# Designing a minibinder around W131 of a DUF402 protein

A tryptophan lies among the aromatic side chains of a strand-built site on the target, a DUF402 domain-containing protein from Actinomycetes, with charged residues scattered around it. All structures here were computed, and each change in binding was a prediction of how well a variant met the target, with nothing measured.

Target sequence: MTFWIPGTEILWCYGDPGSDWVTPMRVVRDDPEALVAWLPMGTPVRKLVRGDGQELRAVMAERFTAPRRQVLGTWTGSSVLRIYRPGEGWSSWAFFDGVSGQFEGWYLNVEEPHRRGPRETRSRDQVVDLWVEPTGEIVRKDVDELELAVAQGRYTQQQADELMITLAAAERAVLAGGSPFDQGWEAFAPDPSWPTPTLP

Starting binder: MRKLSIEELFRVFRELMSEARRSGIDDLREVFEEFRKFMPDLSYEEQYRKFKVLLSIFNFFEDLR

Predicted complex (target, then binder):
Amino acid sequence: MTFWIPGTEILWCYGDPGSDWVTPMRVVRDDPEALVAWLPMGTPVRKLVRGDGQELRAVMAERFTAPRRQVLGTWTGSSVLRIYRPGEGWSSWAFFDGVSGQFEGWYLNVEEPHRRGPRETRSRDQVVDLWVEPTGEIVRKDVDELELAVAQGRYTQQQADELMITLAAAERAVLAGGSPFDQGWEAFAPDPSWPTPTLP
Amino acid sequence: MRKLSIEELFRVFRELMSEARRSGIDDLREVFEEFRKFMPDLSYEEQYRKFKVLLSIFNFFEDLR
Repeated sequence: MTFWIPGTEILWCYGDPGSDWVTPMRVVRDDPEALVAWLPMGTPVRKLVRGDGQELRAVMAERFTAPRRQVLGTWTGSSVLRIYRPGEGWSSWAFFDGVSGQFEGWYLNVEEPHRRGPRETRSRDQVVDLWVEPTGEIVRKDVDELELAVAQGRYTQQQADELMITLAAAERAVLAGGSPFDQGWEAFAPDPSWPTPTLP
Repeated sequence: MRKLSIEELFRVFRELMSEARRSGIDDLREVFEEFRKFMPDLSYEEQYRKFKVLLSIFNFFEDLR
């Protein structure tokens, strides 16, 4: 596998081509241990909405069954450093205030193993996630939506149980305090010469 | 008047956003003003930063599926 050099622009994708959430990102580091990429505030993104144009949670009874389509959006409010370590069932996202650059916490996104193309990395979101305060307090997010996903046929109960095992593993990794949480990413600042990434 | 945990803040945020959606509120300043009352120990600037982070988390991740 060929690693991207710092400053390379890639697509970080969730879902299948043509129906995916796509964020262009700037590679910070890419090696056997981790892919680290930067998503600054203001970046144009391709996101998913319901076929009727409403956000995906507008009708919870159809949360996992409604047809979806892609629209253009803008990443706002925050800038994010996304970190994927091969072999983990999640990526870790460091959130920074988009104006001040102040570190606001970690988000651990439970997701499929990544597959790579020449200028892309691809995964699929698996509903449940963790939020971690700068103080270390952990919140499990969207467990109720996983139950809904089973009720609506997105997952079998066995699949949902496996995702909860992955979520527990992510929580243990946070509590252990190892990589990437002990590498100083909370103080990250992008190279000022890097332009905002663009969608192709 | 007790200080809410971050989990309780997430729940309150979700409830306020759901109510705003049902009420057709387009200006999130009203939502922020209600939300900030749950963080009385933080400065206005700190409350606003917390609101923006939560908004980013819930708005962006609503689009991931």

That tryptophan, target W131, met both helix 1 and helix 3 of the 65-residue binder. Helix 3 supplied most of the interface, running across target F95, Y107, W93, W75 and W21. Each round altered the current lead, the best design up to that point, and was compared with it.

## 1. Position 57

Changing binder I to A at position 57 was expected to hurt binding severely. In helix 3, I57 had rested against target F95, Y107 and W131, whereas the alanine variant could not be placed reliably. A lone methyl group probably left this aromatic hollow underfilled. The starting design remained the current lead.

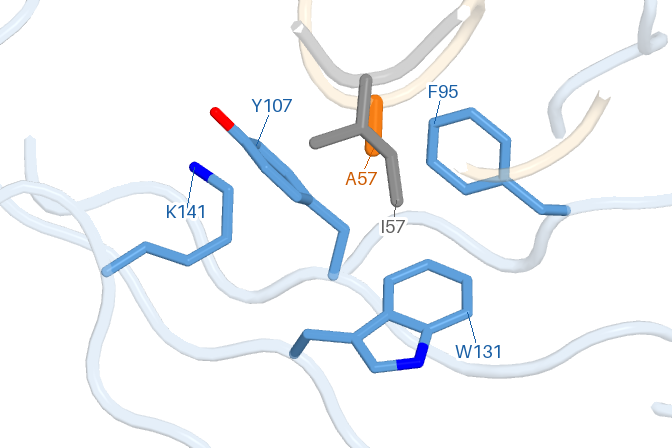
I to A at position 57 beside target F95, Y107 and W131, with the old side chain gray, the new one orange and target residues blue. Each close-up shows one of several predicted models, with close polar atoms joined by dashes; a bond that most other predictions lack is treated as absent in the text.

## 2. Positions 57 and 63

Two helix 3 substitutions, I to R at position 57 and D to E at position 63, were together expected to hurt greatly. Binder I57 had occupied the aromatic hollow and D63 had formed a salt bridge with target K47; afterwards, no dependable binding arrangement emerged. Burying a charge at 57 was a plausible cause, although the effects were not separated. Neither was kept.

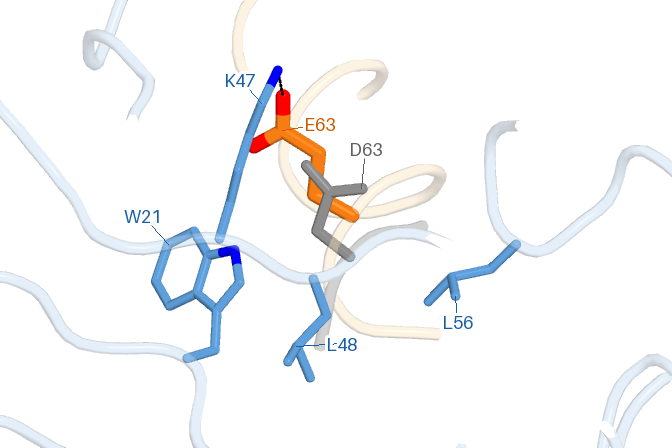
D to E at position 63, near target W21, K47, L48 and L56.

## 3. Position 21

With R to P at position 21, predicted binding stayed about the same. Binder R21, in helix 1, had paired with target E55, while proline made no lasting contact. That salt bridge therefore seemed dispensable, but with no gain on offer, arginine stayed.

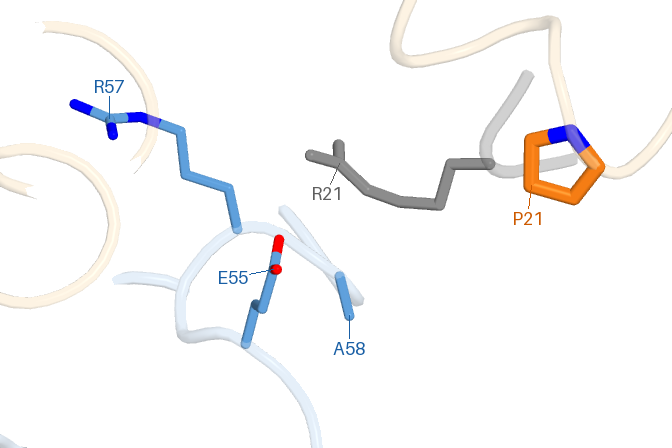
R to P at position 21, with target E55, R57 and A58.

## 4. Position 12

The substitution of V to T at position 12 was expected to help. Neither side chain at this helix 1 position touched the target consistently. Elsewhere, binder I6 gained contact with target W131, and binder K52 with target G77. Threonine resembles valine in shape but carries a hydroxyl, and it may have subtly changed how the helices sat. This variant became the current lead.

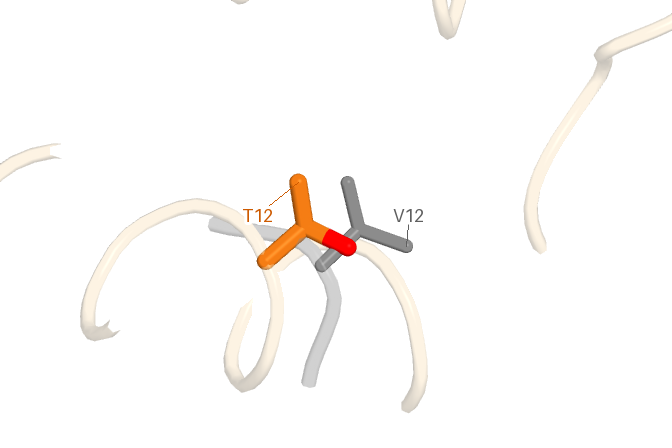
V to T at position 12, with no target residue near enough to show.

## 5. Position 50

Next came K to N at position 50, which was expected to hurt badly. Binder K50, in helix 3, had formed a salt bridge with target E133, and the variant had no trustworthy placement. Short, neutral asparagine presumably offered neither the reach nor the charge for that pairing. Lysine was retained.

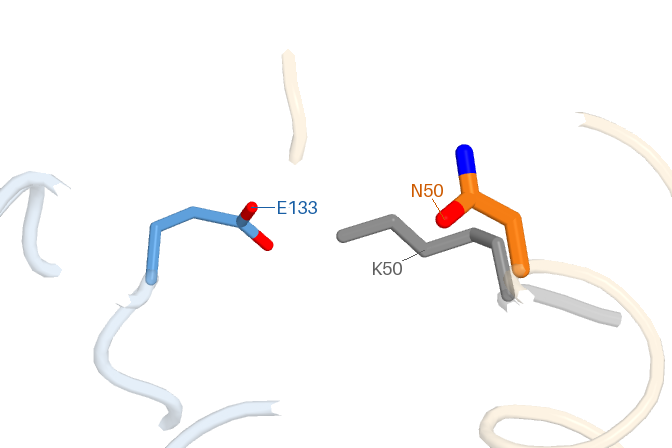
K to N at position 50, beside target E133.

## 6. Position 18

Little difference in binding was expected from S to T at position 18. Neither of these small hydroxyl residues held a contact with the target from this part of helix 1, so the added methyl apparently had little to contribute. The current lead stood.

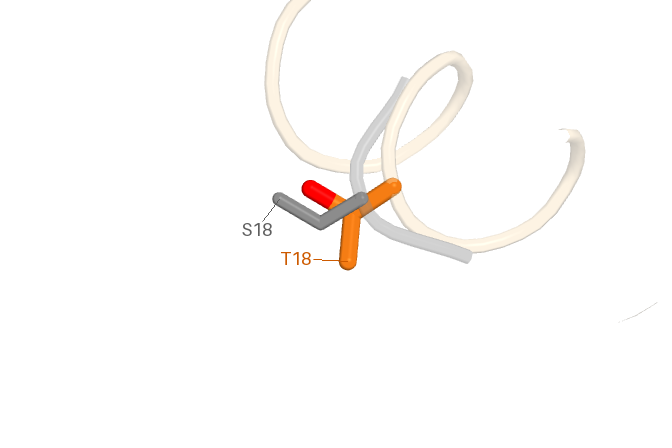
S to T at position 18, with no target residue within drawing range.

## 7. Positions 6 and 29

Combining I to T at position 6 with R to N at position 29 was expected to hurt. Binder I6, in helix 1, had lain against target W131, E133, E137 and V139. Threonine kept V139 and hydrogen-bonded to E137 but lost the others. Position 29, in helix 2, had no persistent target contact either way. Lost packing at 6 was the likelier explanation, though it was not isolated, and both were dropped.

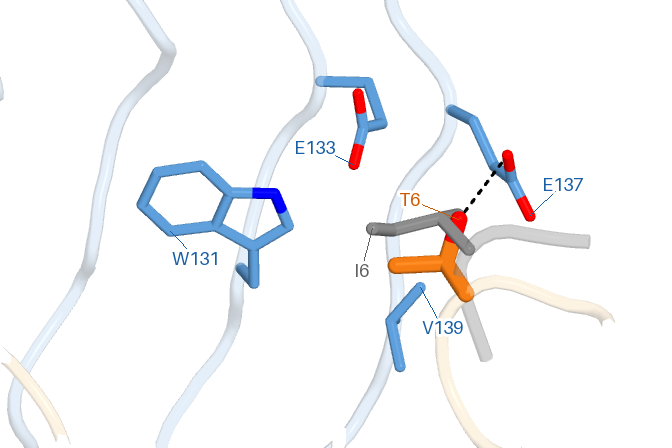
I to T at position 6, among target W131, E133, E137 and V139.

## 8. Positions 14 and 50

The pair R to H at position 14 and K to Y at position 50 was expected to hurt sharply. Binder R14, in helix 1, had bridged to target D142 and E145 while sitting near the positive R57 and K141; binder K50 had paired with target E133. The variant's position on the target was uncertain. Losing K50 again could have been enough, though histidine's share was unknown. The pair was discarded.

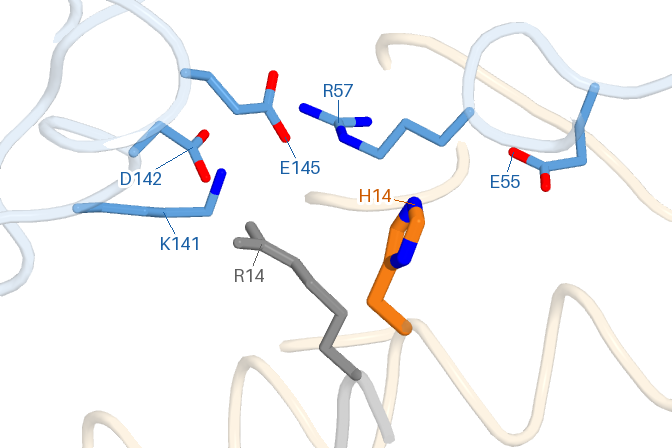
R to H at position 14, near target R57, K141, D142 and E145.

## 9. Positions 49 and 65

Changing R to K at position 49 and R to T at position 65 was expected to hurt a great deal. In helix 3, binder R49 had touched target D97 and Q102 and paired with E104; lysine, despite its matching charge, held none of these. Binder R65, in the terminal loop, had formed salt bridges with target D125 and D129 and hydrogen bonds with Y107, N109 and the V127 backbone. Threonine bonded only to target R57 and R63. Arginine's long reach and branched head probably mattered at one or both sites, and both arginines stayed.

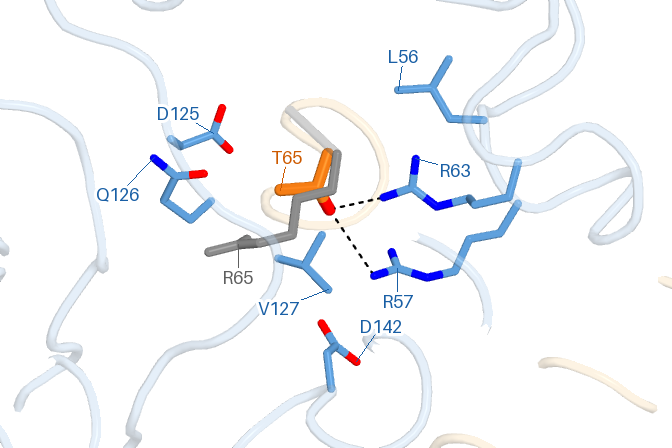
R to T at position 65, with target R57, R63, D125 and V127.

## 10. Position 63

D to H at position 63 was expected neither to help nor to hurt appreciably. In the current lead, binder D63 only grazed target K47, L48 and L56. Histidine leaned on target K47 and E55 and hydrogen-bonded to the L48 backbone, while binder R21 lost its packing against E55. The new contacts brought no net predicted benefit, and histidine was not adopted.

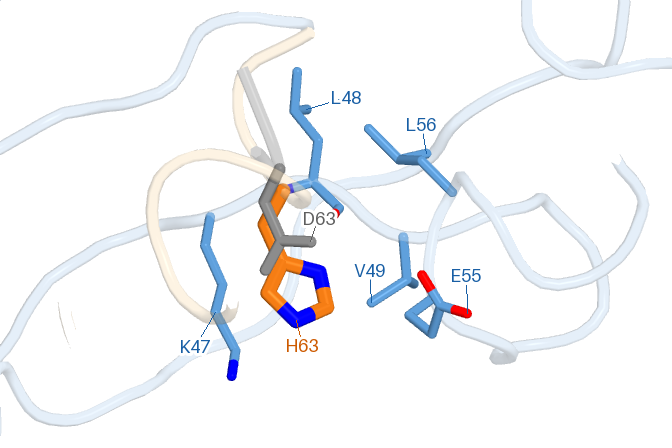
D to H at position 63, beside target K47, L48, E55 and L56.

## 11. Position 10

Adding a hydroxyl, through F to Y at position 10, was expected to hurt strongly. Binder F10, in helix 1, had contacted target W131 and K141. Tyrosine kept only K141, and binder I6 also lost W131. The polar tip may have pushed this helix away from the tryptophan. Phenylalanine remained.

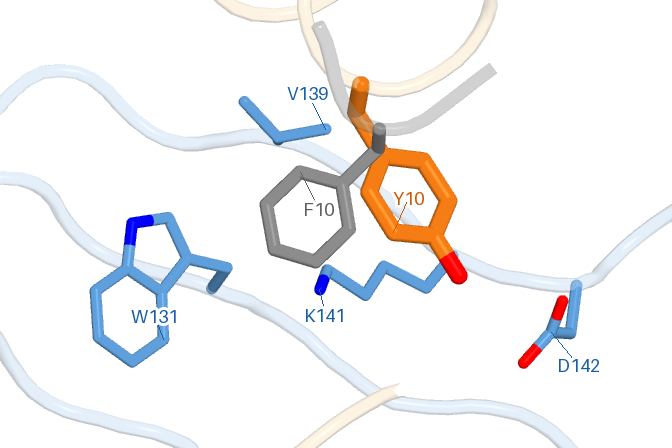
F to Y at position 10, near target W131, V139, K141 and D142.

## 12. Position 6

I to F at position 6 was expected to hurt substantially. The ring still reached target W131 and V139 but gave up E133 and E137, and binder F10 lost W131. The bulkier side chain apparently displaced its neighbour, suggesting that shape mattered as well as hydrophobicity. Isoleucine was kept.

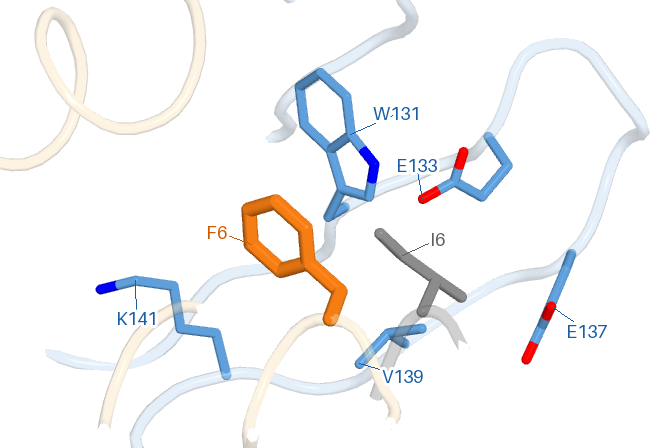
I to F at position 6, among target W131, E133, E137 and V139.

## 13. Positions 56 and 61

Together, S to T at position 56 and F to H at position 61, both in helix 3, were expected to help. Threonine preserved serine's hydrogen bonds to target T76 and S78 and added packing against W75, S78 and F95. Binder F61 had rested on target W93 and Y107; histidine instead touched R57 and hydrogen-bonded to Y107, D129 and D142. A polar ring plausibly suited this border between aromatic and acidic residues. The backbone at binder positions 62 and 63 also gained hydrogen bonds. Neither substitution could be credited alone, and both entered the current lead.

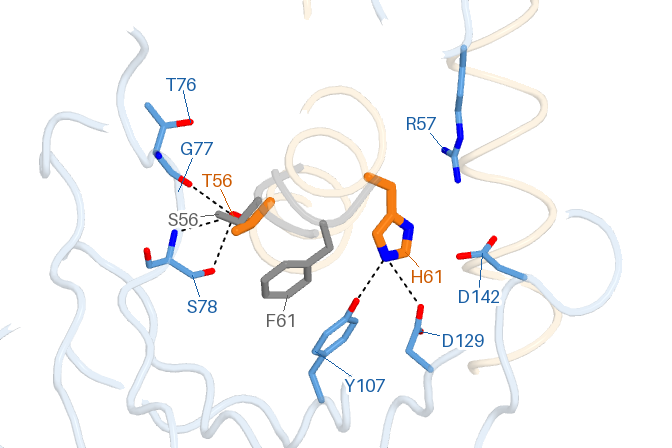
F to H at position 61 and S to T at position 56, with target T76, S78, Y107, D129 and D142.

## 14. Positions 14 and 63

R to D at position 14, joined by D to G at position 63, was expected to help. Binder position 14 traded a salt bridge with target D142 for a like-charge approach. Glycine lost the salt bridge to target K47 but kept the backbone hydrogen bond with L48, and binder F60 gained contact with target Y14. These contacts did not readily explain the gain, although glycine's flexibility may have let the helix end settle. Both were carried forward.

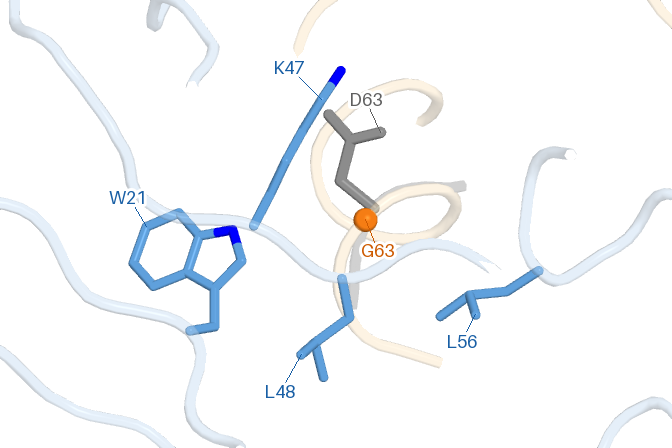
D to G at position 63, near target W21, K47, L48 and L56.

## 15. Positions 10 and 62

Making F to Q at position 10 alongside E to D at position 62 was expected to hurt. Glutamine kept target K141 but lost W131, as did binder I6, echoing the tyrosine variant. In helix 3, the shorter aspartate lost target R57 while remaining near the like-charged E55. Either loss could have contributed, and neither substitution was kept.

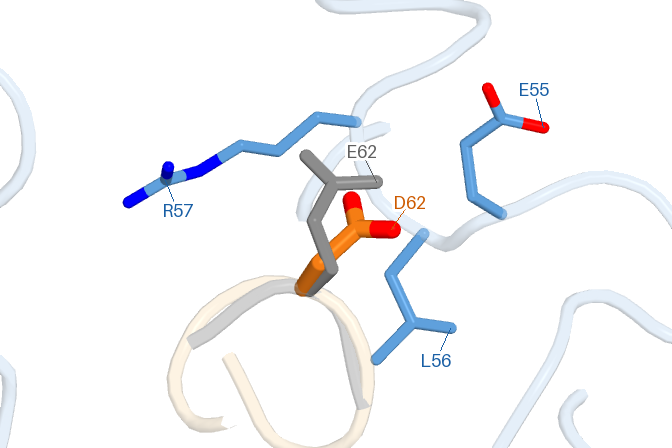
E to D at position 62, beside target E55, L56 and R57.

## The resulting design and the target's preferences

The best design came from round 14 and was predicted to bind far better than the start. It carried T12, D14, T56, H61 and G63.

Final binder: MRKLSIEELFRTFDELMSEARRSGIDDLREVFEEFRKFMPDLSYEEQYRKFKVLLTIFNFHEGLR

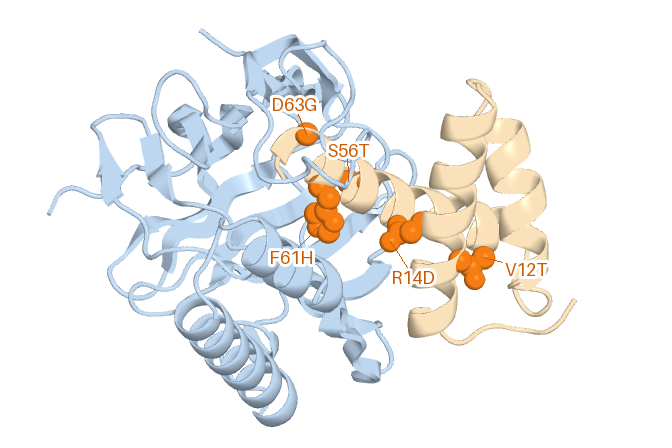
The whole final complex, with the target pale blue, the binder pale orange and side chains that differ from the start as orange spheres.

The predictions favored closely fitted hydrophobic side chains around target W131: isoleucine at binder positions 6 and 57 and phenylalanine at 10. Variants with smaller, bulkier or more polar residues there all fared worse. Binder V53, F60 and L64 extended the packing across the target's aromatic residues, though they were never varied.

Around that core, the predictions favored long positive side chains facing target acids, most clearly binder K50 against E133, with R49 and R65 supported only as a pair. They also favored T56 with H61, which offered hydrogen bonds at the polar edges, D14 with G63, and T12 away from the interface. The salt bridges from binder positions 14, 21 and 63 appeared expendable. The changes to avoid, by these predictions, were those that loosened packing on W131 or removed the positive anchors of helix 3 and its tail.